Client: A glutamate in one of the target's loops sits among several side chains of my antibody Fv. The target is an AMP-binding enzyme C-terminal domain-containing protein.

Target sequence: MEVESALVSHEGVAEAAVVPQPDETTGQAIVAFVTMEGGGDPPEEFMSELRNHVGKKIGKLARPKRFIWADDLPKTRSGKIMRRLLRDIAAGRELGDVTTLRDPTVTAQLKQKVAARQGEED

Starting Fv: VH: EVQLVESGGGVVQPGGSLRLSCVASGFTDDSYAMNWVRQAPGKGLEWVAFVRGEGRFTYYAESVRGRFTISRDDSKNTVFLQMDSLRPEDTAIYYCAKLTRYKKKSRPYNLLGHWGQGTLVTVSS VL: QSALTQPASVSGSPGQSITISCTGTSSDDLGKKHVSWYRQHPGEAPKAIIFDNNVRPSGISNRFSGSKFGNTASLTISGLQAEDEADYYCAAIVNFIIWLFGGGTKVTVL

Consultant: That is target E11, numbering sequentially along each chain, and it forms a salt bridge with heavy R52. Antibody residues are marked heavy or light; all others are the target's. Every structure and outcome here is computed, with no experiment to confirm it. Each step is compared with the template, the best design so far.

Client: What does heavy E54S + F57H do?

Consultant: It is predicted to impair binding severely. Serine cannot keep heavy E54's salt bridge to target K57, and histidine is more polar than the phenylalanine lying against E45, F46 and E49. No reliable pose emerges, so either could be responsible.

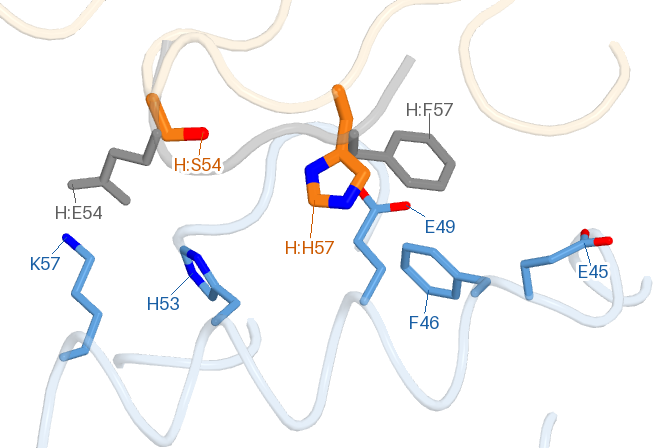
Heavy E54S + F57H near target F46, E49 and K57, with old side chains gray, new ones orange and target residues blue. These views use one predicted model apiece and draw its polar contacts as dashes; the text follows the consensus of the predictions, so the two can differ.

Client: And heavy R52G + F57P?

Consultant: That is a far poorer predicted binder, with no dependable pose. Heavy R52's salt bridges to E11 and E49 go, along with its hydrogen bonds to H10 and H53 and the neighboring aromatic ring. Glycine and proline may also distort CDR-H2.

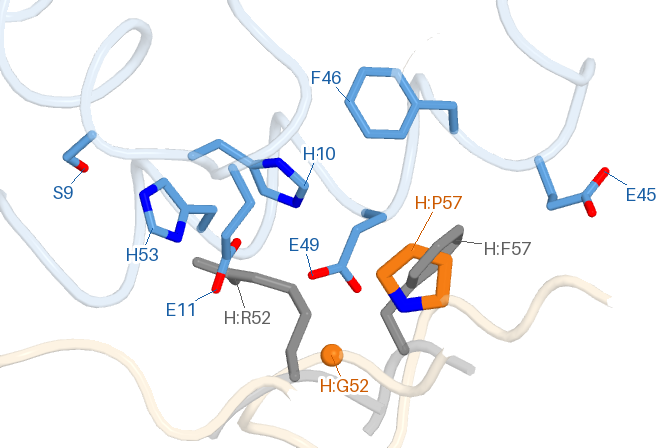
Heavy R52G + F57P beside target H10, E11, E49 and H53.

Client: What about light I93N + F96V?

Consultant: Affinity is expected to fall sharply. Light I93 rests against E37, while light F96 covers G12, M36, P43 and F46. Shedding nonpolar surface at both may be too much, though the model cannot place the variant confidently.

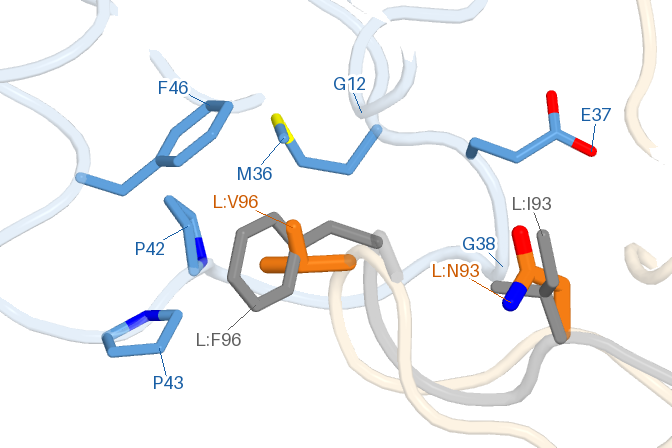
Light I93N + F96V with target M36, E37, P43 and F46.

Client: How about heavy G53Y + P108L + light F96V?

Consultant: This is a better predicted binder and becomes the template. Heavy L108 keeps the contact with V8 and gains a backbone hydrogen bond to A14, plausibly because leucine has the amide hydrogen that proline lacks. Heavy S106 now bonds to E15, while heavy Y53 makes no consistent contact. Light V96 fits against M36, P42 and F46, so valine is acceptable in this company. No substitution earns the credit alone.

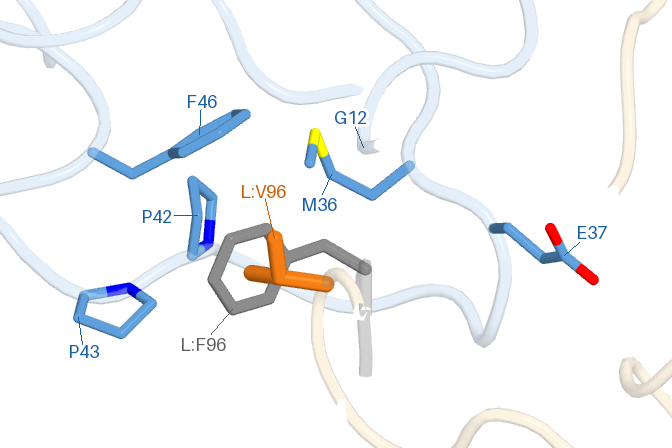
Light F96V among target M36, P42, P43 and F46.

Client: Next, heavy Y109R + light V94I + V96A?

Consultant: It is predicted to bind worse, so the template stays. Heavy Y109 lies against E37, which the arginine only grazes. Light A96 makes a backbone bond to E37 but gives up the hydrophobic contacts with M36 and F46, probably being too short. Light position 94 hardly participates either way.

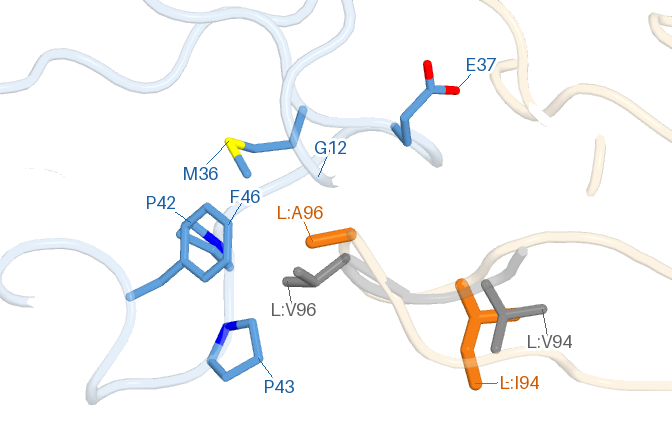
Light V94I + V96A near target M36, E37 and F46.

Client: And heavy L99I + S106A + N110I?

Consultant: The set is predicted to destabilize the complex greatly. Heavy I99 still meets E11, but alanine loses the serine's hydrogen bond to E15, and heavy I110 loses the asparagine's bonds to E11 and E37. Replacing polar partners at this acidic surface is the likely cost.

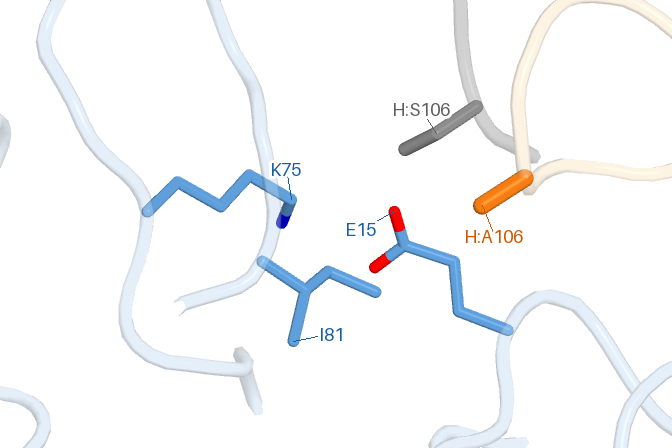
Heavy S106A beside target E15, K75 and I81.

Client: What happens with heavy R56T + R101L + light N95I?

Consultant: Predicted binding is much worse, and the pose is uncertain. Heavy R56 sits near the like-charged K56, and light N95 only brushes the target. I suspect heavy R101L most, since leucine cannot reproduce the arginine's hydrogen bonds to the backbone of V8 and V13.

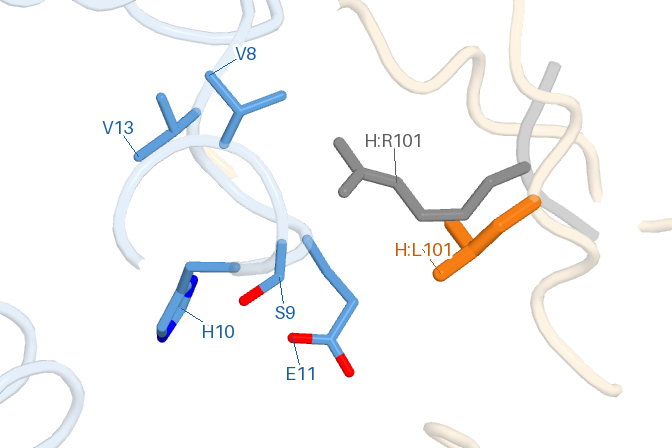
Heavy R101L at target V8, E11 and V13.

Client: How does heavy R52S + K103R fare?

Consultant: It is expected to enhance affinity and is carried forward as the template. Heavy S52 scarcely reaches E11, giving up the arginine's salt bridge there and its bond to H53. However, heavy F50 now contacts E11, the heavy Y53 backbone bonds to it, and heavy Y59 bonds to E49. The smaller residue may let its neighbors settle closer. Heavy position 103 has no steady contact before or after, though an indirect effect is possible.

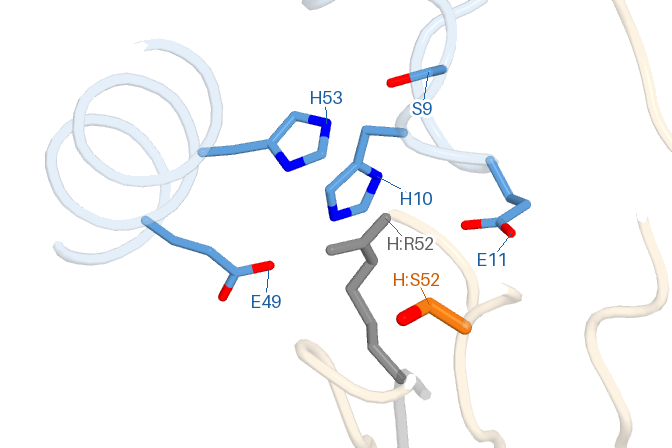
Heavy R52S near target H10, E11, E49 and H53.

Client: And heavy S52A + R107I?

Consultant: That pair is predicted to bind far worse, without a trustworthy pose. Heavy R107 lies along A14 and E15, forms salt bridges with E15 and D72, and bonds to the D71 backbone. Isoleucine offers none of that polar chemistry, but the lost serine hydroxyl could matter too.

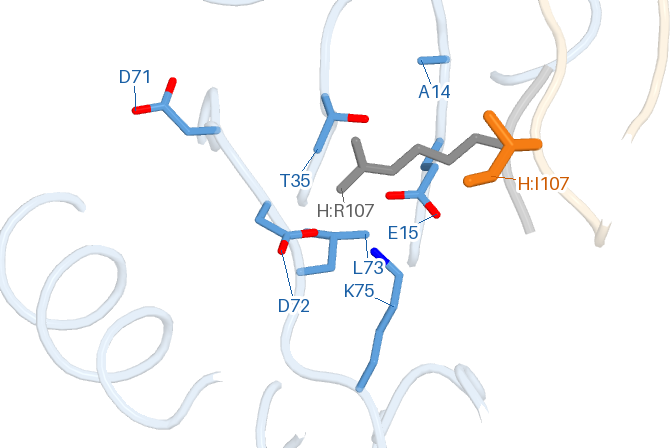
Heavy R107I with target A14, E15, D71 and D72.

Client: What of heavy Y109F + light K32L?

Consultant: Predicted affinity is about unchanged, and the template stays. Heavy F109 largely withdraws from A14 and E37, and light L32 loses the salt bridge to D71. Light K33 takes up that bridge, which may compensate.

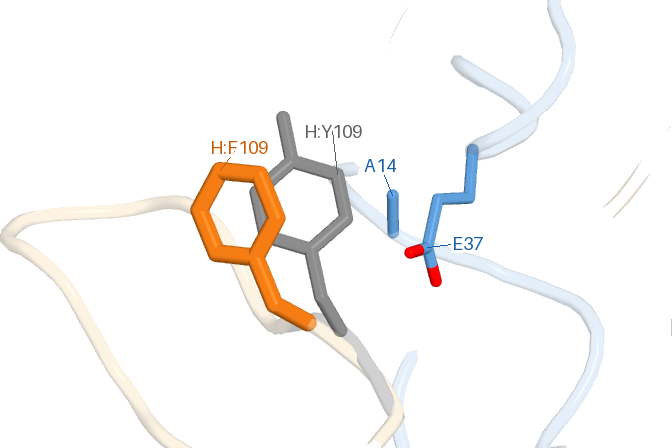
Heavy Y109F beside target A14 and E37.

Client: Then heavy F57Y + R107W + N110S?

Consultant: It is a comparable predicted binder and is not adopted. Heavy Y57 stays against H10 and E49 and adds hydrogen bonds to E11. Heavy W107 trades salt bridges for ring contact with A14, E15 and T35. Heavy S110 keeps the bonds to E37 but loses the one to E11. Gains and losses may cancel.

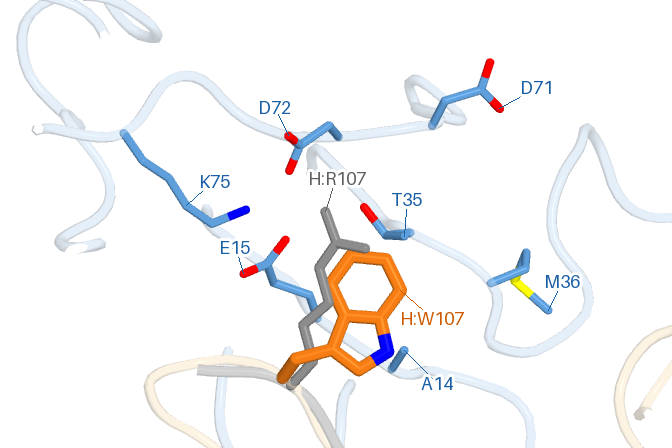
Heavy R107W near target A14, E15, T35 and D72.

Client: What does heavy R101K + light V96Y give?

Consultant: A large drop in expected affinity, with no convincing pose. Lysine keeps the charge but lacks the branched group with which heavy R101 bonds to the V8, E11 and V13 backbone. Tyrosine may also be awkward against M36 and F46, although phenylalanine fits there in the starting design.

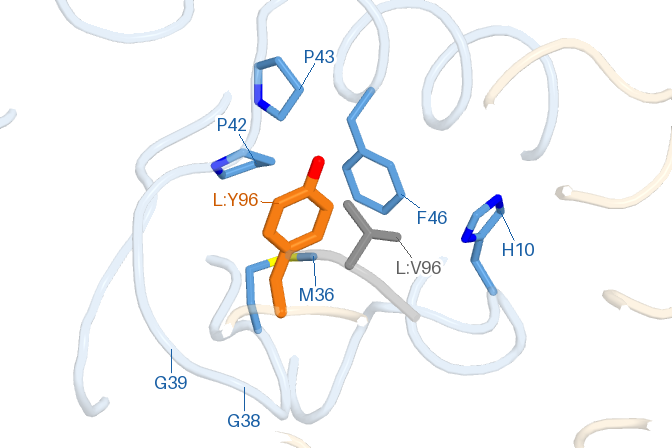
Light V96Y among target M36, P43 and F46.

Client: And heavy F57M + R101K + L108M?

Consultant: It is predicted to impair binding heavily. Both methionines preserve their predecessors' contacts, whereas heavy K101 holds the V8 backbone and lets go of E11 and V13. That points to arginine's shape mattering beyond its charge, though heavy R107 also loses D71 and D72.

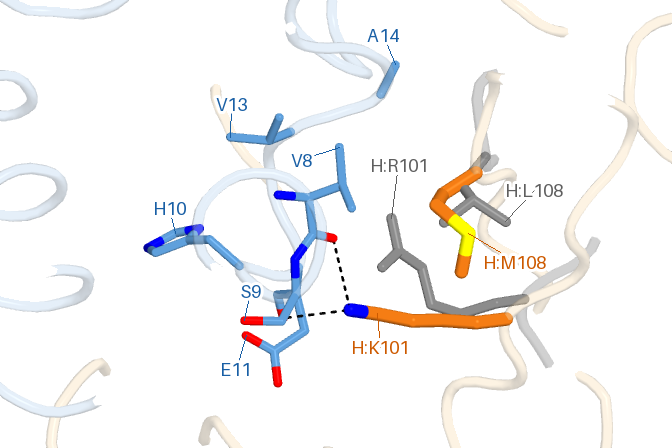
Heavy R101K + L108M along target V8, E11, V13 and A14.

Client: How about heavy Y59F + S106H + light V96T?

Consultant: This is a much poorer predicted binder, and its placement is unreliable. It removes the hydroxyls that bond to E49 and E15, and puts a polar group where valine meets M36 and F46. Any of these could contribute.

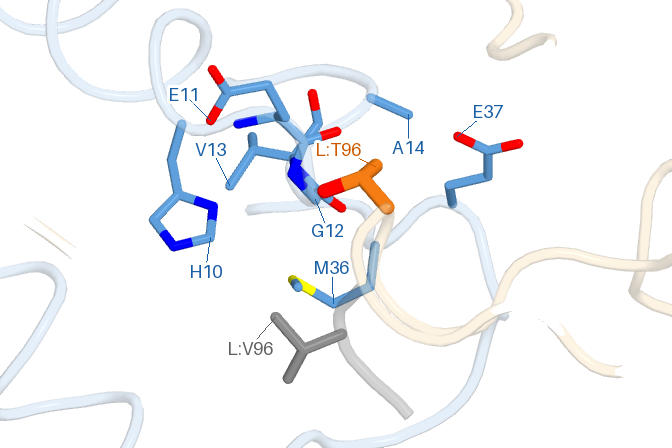
Light V96T, laid onto the template's pose, near target G12, M36 and E37.

Client: And heavy S52Y + N110D?

Consultant: The complex is predicted to be strongly destabilized. Heavy Y52 reaches H10, E11 and F46, far more than serine does, but the pose shifts and heavy F50 and Y53 lose E11. Heavy D110 puts a negative charge beside E37, where asparagine makes a hydrogen bond. Crowding and repulsion are both plausible.

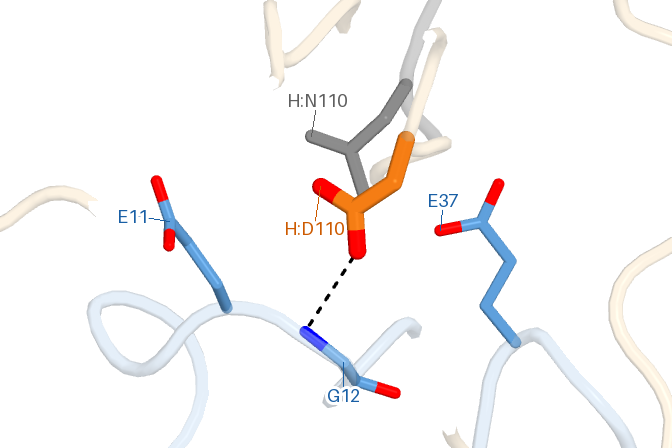
Heavy N110D beside target E11, G12 and E37.

Client: What about heavy F57L + L99R + R107E?

Consultant: It is expected to reduce affinity drastically, and no pose is credible. Glutamate would face the acidic E15 and D72, probably turning attraction into repulsion. Arginine may also crowd heavy L99's place against E11, and leucine removes the ring beside H10 and E49.

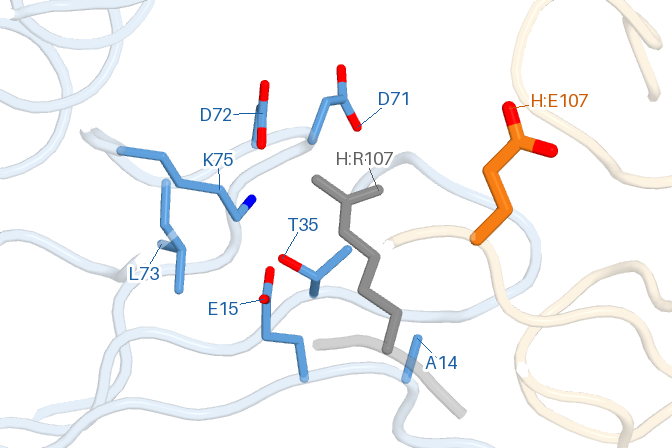
Heavy R107E, laid onto the template's pose, near target E15, D71 and D72.

Client: And heavy F50L + light I97L?

Consultant: Predicted binding stays about level, so the template stands. Heavy L50 loses the contact with E11, while light L97 keeps its own and adds G12. The heavy E54 and R107 salt bridges to K57 and E15 also lapse, suggesting neither is indispensable.

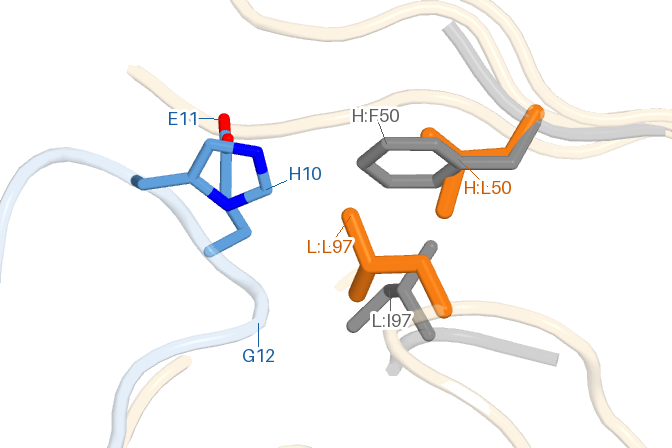
Heavy F50L + light I97L around target H10, E11 and G12.

Client: Which design is best overall?

Consultant: The one carrying heavy R52S + G53Y + K103R + P108L + light F96V. It is a better predicted binder than the start, with a confidently modelled interface.

Final Fv: VH: EVQLVESGGGVVQPGGSLRLSCVASGFTDDSYAMNWVRQAPGKGLEWVAFVSYEGRFTYYAESVRGRFTISRDDSKNTVFLQMDSLRPEDTAIYYCAKLTRYRKKSRLYNLLGHWGQGTLVTVSS VL: QSALTQPASVSGSPGQSITISCTGTSSDDLGKKHVSWYRQHPGEAPKAIIFDNNVRPSGISNRFSGSKFGNTASLTISGLQAEDEADYYCAAIVNVIIWLFGGGTKVTVL

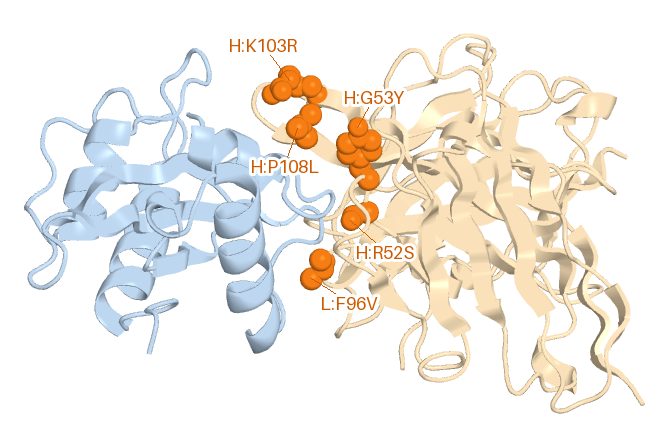
The final complex, with the target pale blue, the binder pale orange and side chains that differ from the start as orange spheres.

Client: So what does this target want?

Consultant: The predictions favor surrounding E11 and hydrogen bonding to the backbone around it. That means arginine at heavy 101, small serine at heavy 52, and a residue such as leucine at heavy 108, which meets V8 and bonds to A14. They favor neutral polar side chains at heavy 106 and 110 for E15 and E37, tyrosine at heavy 59 for E49, and an aromatic ring at heavy 57. Heavy 107 suits arginine, with tryptophan tolerated in one combination. Light 96 needs a hydrophobic side chain such as valine for M36 and F46.

They disfavor replacing heavy R101, even with lysine, putting acids at heavy 107 or 110, bulk at heavy 52, and tiny or polar residues at light 96. Every step combines substitutions, so these preferences remain inferences.